Side-chain swaps in a minibinder against an archaeal ferredoxin

The surface that the binder covered on its target, an archaeal ferredoxin, consisted of a short, largely hydrophobic helix, its flanking loops and part of a second helix bearing charged side chains. The binder was a helical protein of 87 residues. All structures and outcomes below were predicted by a structural model and, though plausible, have not been checked by experiment.

Target sequence: MVIEKKIYRVVYSKEKCISAFTCVAFYGDRWAINNDDNKADLIGGKEESPGIWTTEFTEDELELFYKSAEVCPVFAIEIYEKDSGKKIFPVE

Starting binder sequence: SDYLESLSEGELIRVINELIREMSRLVRRLKRVDTPESRELARGTENRIQVLRHIKGGLGTIVTPKVARRIIREMHKRIREVRRFLN

Predicted complex (target, then binder):
């Protein structure tokens, strides 16, 4: 028997941020206001390429990460299932 | 509560101001408790106050009334959580 916990990836395109900070309002544990550039930072994120910040998370954080991505007016935040690469957000 | 759906933008701004005031009061109480947990809650609450001030200035431009109402509902949840901790 194989018991596994699904792993997701959040992908944040910082250049898209328009400083609405809705993500911080909904998931202030993982999003913070950066007062130096007036954009959101992904707490615990890694910059995989210029302006593209990512982190992995388990499904217990999915609800809040999804809400934080959904409320972003410019959809700067995307979510993928790690193993399959399936796009969880945005939904077509 | 759906009463937020009937509010004008001006009325939403008044609700946001009330939230900032109440949350600021909770931050002061949390800081007086001064434990690691209470300081963490205070920081999270302060971050949300900053968001409320920001959206108040941008309501109807960057943040729609629909999004503002969602944020207000979330702040009420946060207030209840902080109050439970303090009580």

Each design was made from, and compared with, the best one so far, called the working design. Swaps always refer to binder residues.

The first design, I62F, underperformed the starting binder in silico. I62, in a binder loop, had rested against target A20, and with phenylalanine there the model could not place the binder reliably. The ring may have been too bulky for this spot.

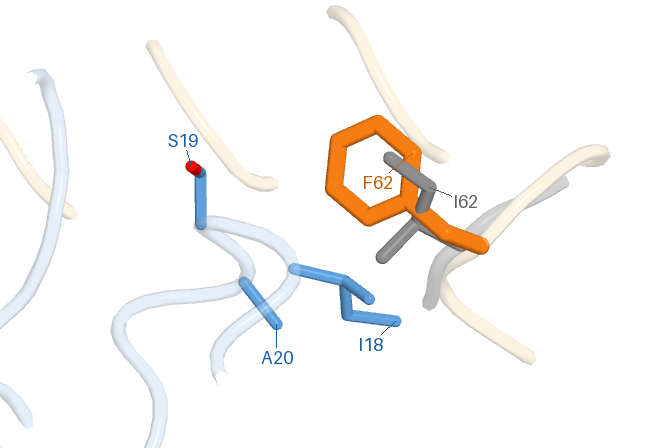
I62F is overlaid on the earlier pose near target I18, S19 and A20, with the old side chain gray, the new one orange and target residues blue. Here and below, any dashes link polar atoms that lie close in one sampled model; some don't hold up in repeat predictions, and the text doesn't count them.

Q50I and V51Q, made together in binder helix 2, also underperformed. Q50 had only grazed target I33, whereas V51 had sat against target F21 and V24. The binding mode became uncertain, perhaps because a polar amide suited that hydrophobic patch poorly, although neither swap was tested alone.

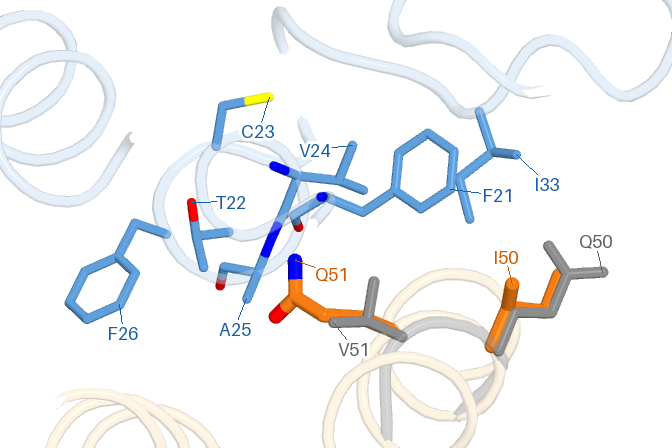
Q50I and V51Q are overlaid on the earlier pose beside target F21 to F26 and I33.

With R70E, in binder helix 3, the design underperformed and had no dependable placement. Binder R70 had formed a salt bridge with target E70, so the swap probably turned an attraction into a repulsion.

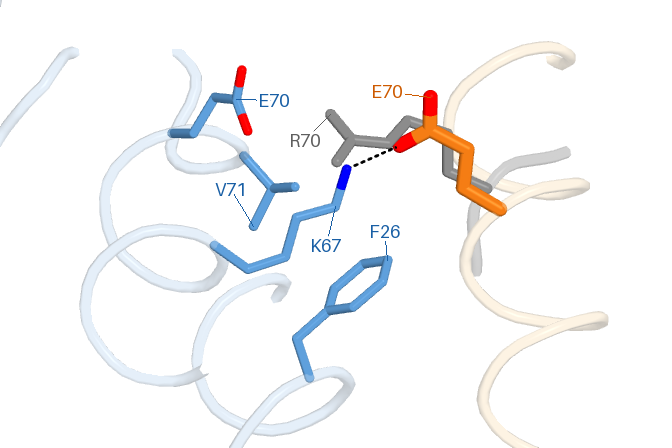
R70E is shown with target F26, K67, E70 and V71.

R70M likewise underperformed in silico, leaving the complex poorly defined. Methionine is long but neutral and cannot pair with target E70, which suggested that avoiding repulsion was not enough and that the arginine itself contributed.

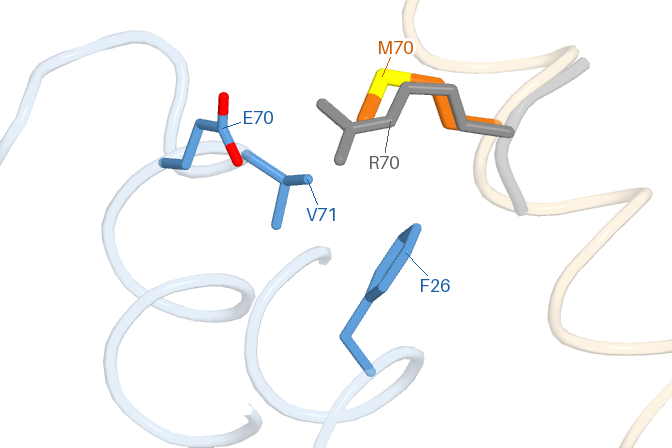
R70M is shown with target F26, E70 and V71.

A design combining R48N in helix 2 with V67I in helix 3 underperformed. Binder R48 had donated a hydrogen bond to the backbone of target A25, and V67 had brushed target T22. No reliable complex emerged. Asparagine may have been too short for that bond, but its effect could not be separated from that of V67I.

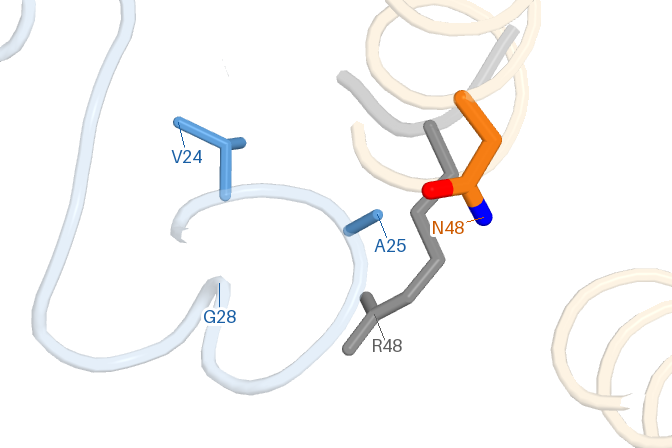
R48N is shown with target V24, A25 and G28.

The loop swap V63K outperformed the starting binder in silico and gave the new working design. The valine had made only marginal contact with target A20, and the lysine found no lasting partner, so these contacts did not explain the gain.

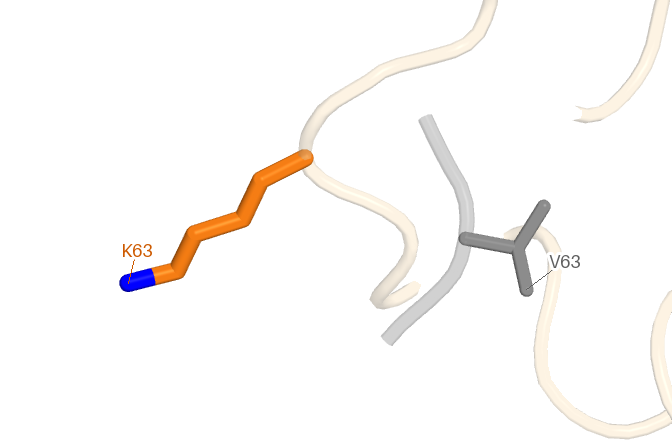
V63K is shown with the old binder overlaid on the new pose and no target residue near enough to draw.

E74I, in helix 3, underperformed the working design by a wide margin. Binder E74 had lain against target F26, and without it the binder's position was uncertain. Isoleucine might seem a natural neighbor for an aromatic ring, but the reach or charge of glutamate apparently mattered more.

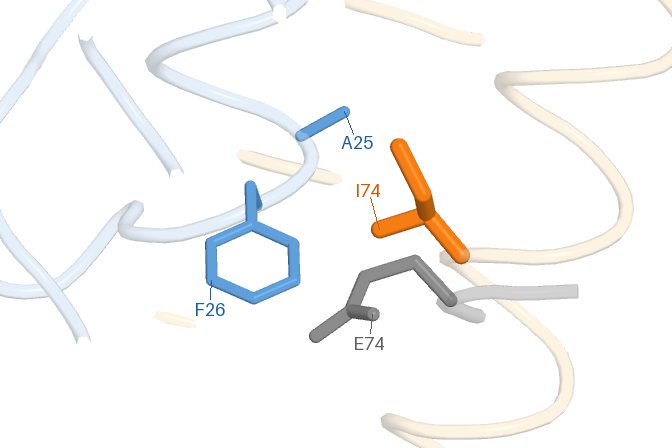
E74I is shown with target A25 and F26.

The helix 3 pair M75F and R78M underperformed heavily. Binder M75 had contacted target A25, and R78 had formed a salt bridge with target D29. The model no longer settled on an arrangement, which could have reflected crowding by the ring, the lost charge pair or both.

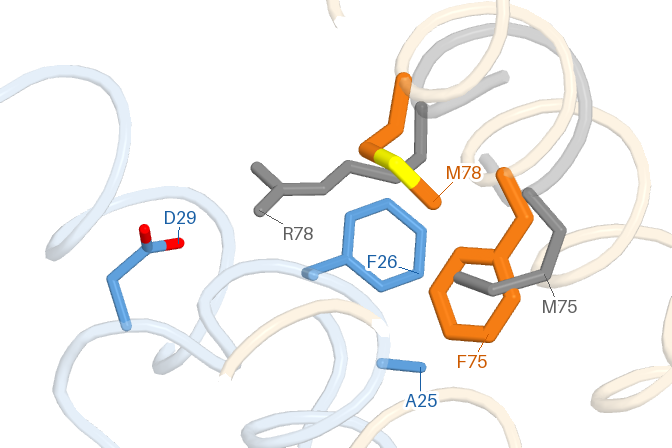
M75F and R78M are overlaid on the earlier pose near target A25, F26 and D29.

R78I, made alone, also greatly underperformed. Isoleucine could not replace the salt bridge to target D29, and the placement was again unreliable. Replacing this arginine was thus enough to do harm with binder M75 intact.

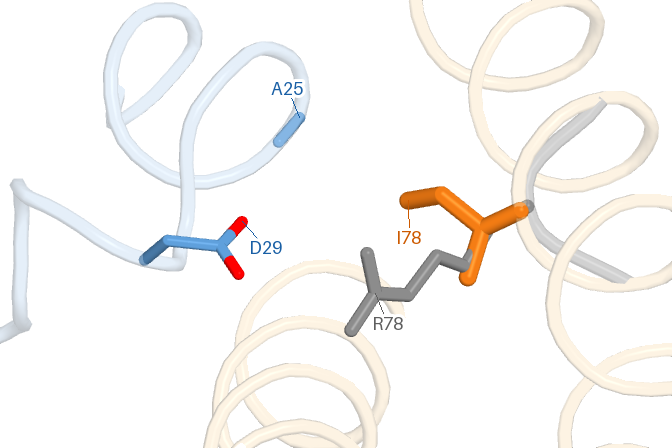
R78I is overlaid on the earlier pose near target A25 and D29.

When G44K in helix 2 was combined with R70E, the design underperformed severely and gave no clear binding mode. Binder G44 had skimmed target G28, and in this working design R70 had leaned on target F26. The result agreed with the earlier charge reversal at position 70, though the added lysine may have shared the blame.

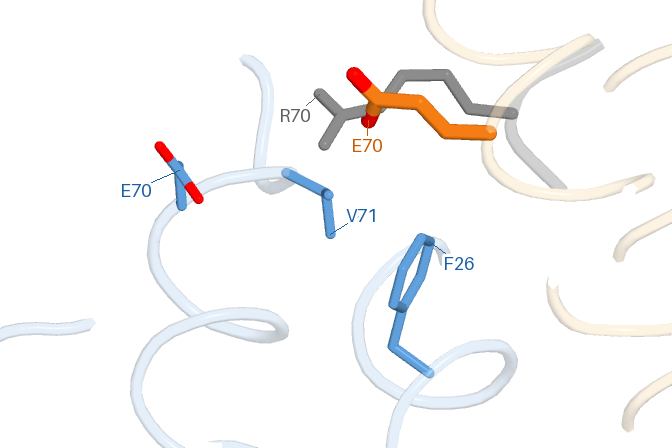
R70E is shown with target F26, E70 and V71.

R48D greatly underperformed in silico. In the working design, binder R48 lay against target A25, hydrogen-bonded to its backbone and formed a salt bridge with target D29. Aspartate would bring a short, negative side chain toward that same carboxylate, a likely reason that the complex became uncertain.

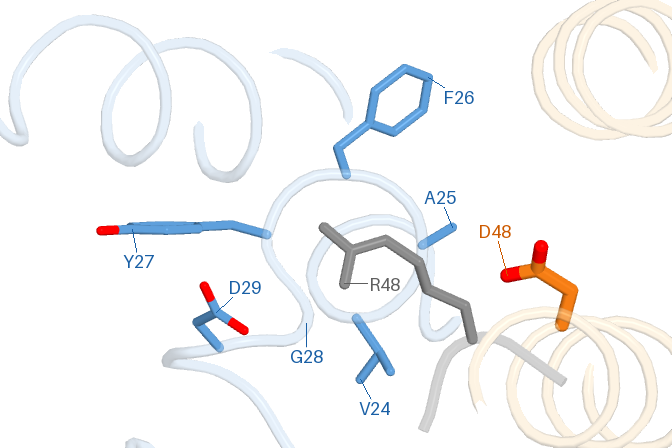
R48D is shown with target V24 to D29.

The R78P design underperformed by a large margin and could not be positioned with confidence. Like isoleucine, proline removed the charge that had paired with target D29, and it may also have distorted binder helix 3.

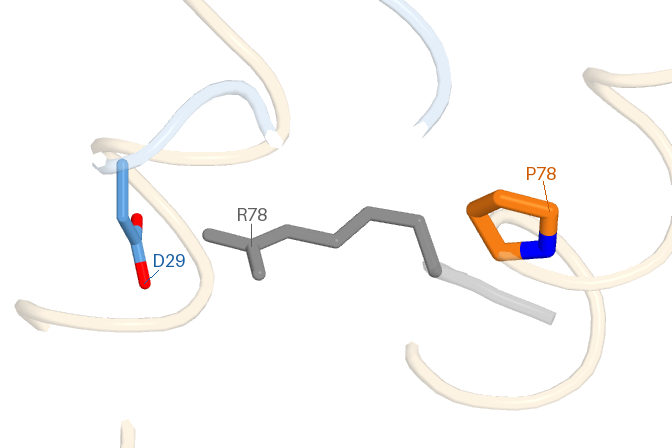
R78P is shown with target D29.

R48N, this time on its own, underperformed heavily. Asparagine can donate hydrogen bonds, but it has no charge to offer target D29 and probably lacked the reach for the backbone of target A25. The binding mode was again unresolved.

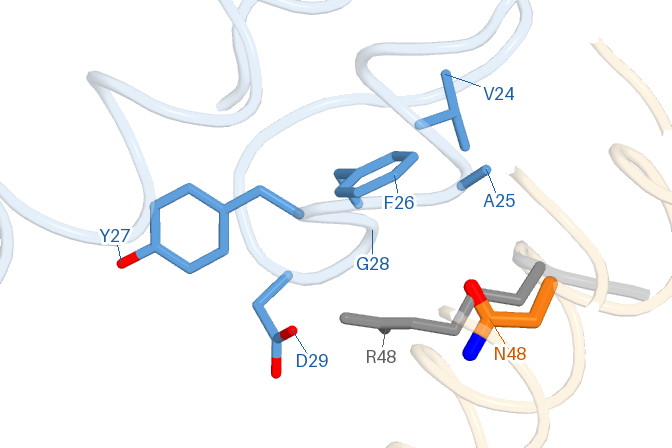
R48N is overlaid on the earlier pose beside target V24 to D29.

With R48M, the design also underperformed severely and lacked a trustworthy placement. Methionine kept much of the length of arginine but lost the group that engaged target A25 and D29. Together, the swaps at binder position 48 suggested a need for both reach and a positive, hydrogen-bonding tip.

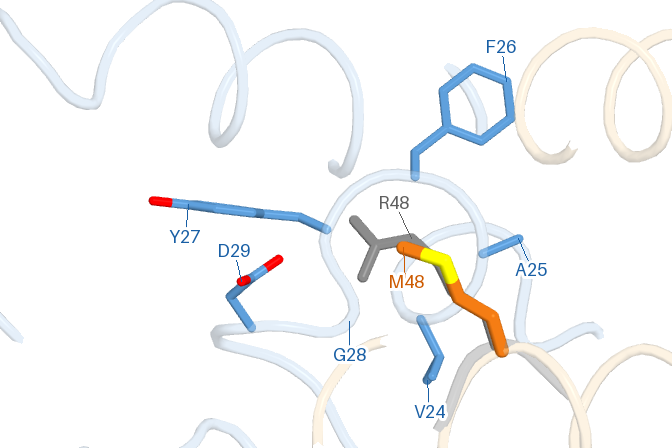
R48M is overlaid on the earlier pose beside target V24 to D29.

V51A, in helix 2, far outperformed the working design in silico and was carried forward alongside V63K. Valine had contacted target F21, V24 and A25, whereas alanine kept V24 and A25. Elsewhere, binder R48 gained contact with target Y27, binder H54 reached target I33, and binder I71 moved from target A25 to F26. The hydrogen bonds from R48 and H54 to the backbones of target A25 and S19, respectively, were lost. The smaller side chain may have let the helices seat more comfortably, which would also fit the poor showing of the design with glutamine here.

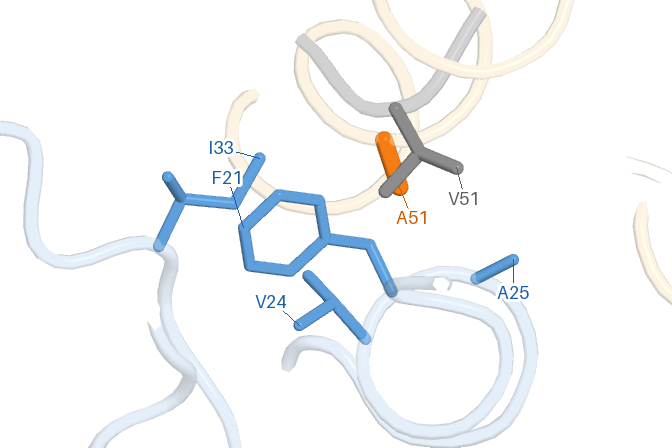
V51A is shown with target F21, V24, A25 and I33.

G10E, in helix 1, performed on a par with the working design and was not kept. Neither residue engaged the target consistently, and although binder I71 regained contact with target A25, this brought no evident benefit.

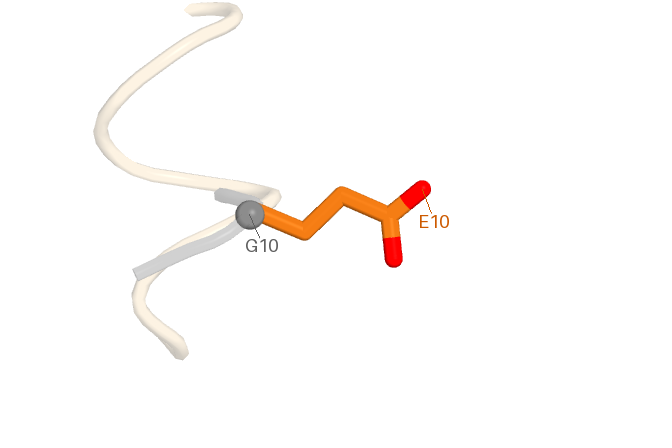
G10E is shown with no target residue near enough to draw.

The E74Y design underperformed in silico. By this stage binder E74 both touched target F26 and formed a salt bridge with target K67. Tyrosine kept the F26 contact and reached target L64, but gave up the bridge. Binder R48 gained hydrogen bonds to the backbone of target A25 and F26, binder V67 met target T22, and binder K77 no longer sat near the like charge of target K67, while binder R70 lost contact with target F26. The losses apparently outweighed the gains, and the result pointed, as E74I had, to a preference for the carboxylate.

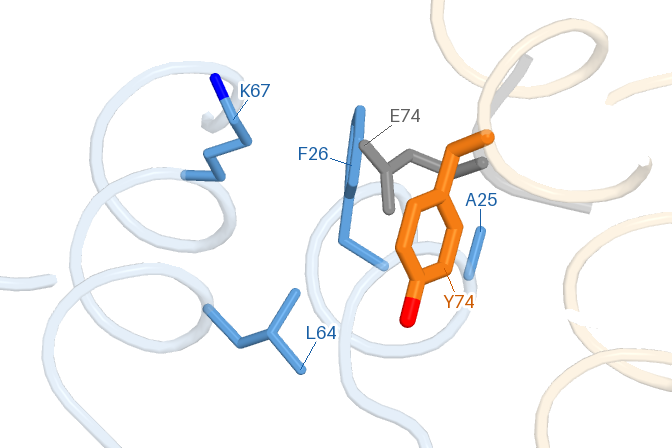
E74Y is shown with target A25, F26, L64 and K67.

H54Q in helix 2, together with the loop reversion K63V, outperformed the working design, and both swaps were kept. Histidine had contacted target F21 and I33, whereas glutamine retained only F21. The restored valine lay against target T22, where lysine had lacked a stable partner. Binder R48 gained hydrogen bonds to the backbone of target A25 and F26, and binder I62 reached target I18. A closer fit of the loop may have helped, but neither swap could be credited alone, particularly as lysine had earlier outperformed valine at position 63.

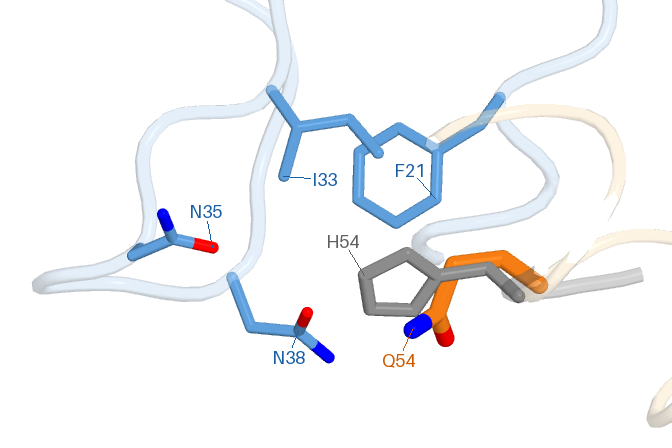
H54Q is shown with target F21, I33, N35 and N38.

This last design was the best overall. It differed from the start only by V51A and H54Q, far outperformed it in silico and had a confidently predicted interface.

Final binder sequence: SDYLESLSEGELIRVINELIREMSRLVRRLKRVDTPESRELARGTENRIQALRQIKGGLGTIVTPKVARRIIREMHKRIREVRRFLN

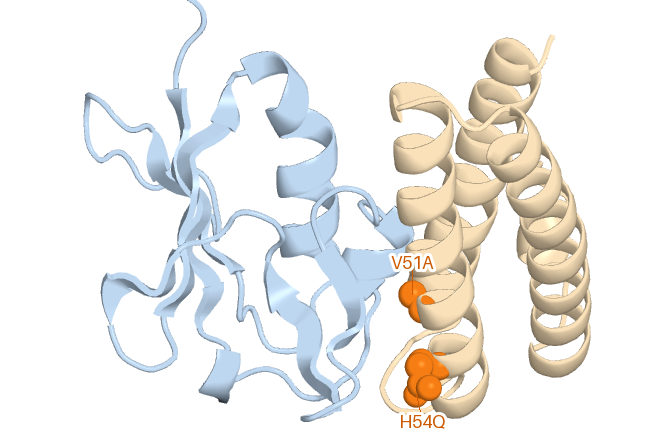
The final complex is shown with the target pale blue, the binder pale orange and the side chains that differ from the start as orange spheres.

Overall, the predictions favored a binder that covered the target's hydrophobic patch at F21, T22, V24, A25 and F26 without crowding it. A small alanine suited binder position 51, with I55, I71 and M75 supplying nonpolar contact and Q54 lying against target F21. Aliphatic side chains at binder positions 62, 63 and 67 extended the coverage to target I18, A20, T22 and V71, while binder N47 hydrogen-bonded to the backbone of target G28.

Around this patch, the predictions favored long, charged side chains: arginine at binder position 48 for target D29 and the nearby backbone, arginine at 70 for target E70 and F26, and glutamate at 74 for target K67 and F26. They also favored keeping binder R78, although its salt bridge to target D29 was not among the final contacts. They disfavored neutralizing or reversing these charges, even in exchange for more hydrophobic contact, as well as an aromatic ring at binder position 62 and, most likely, extra bulk at position 51.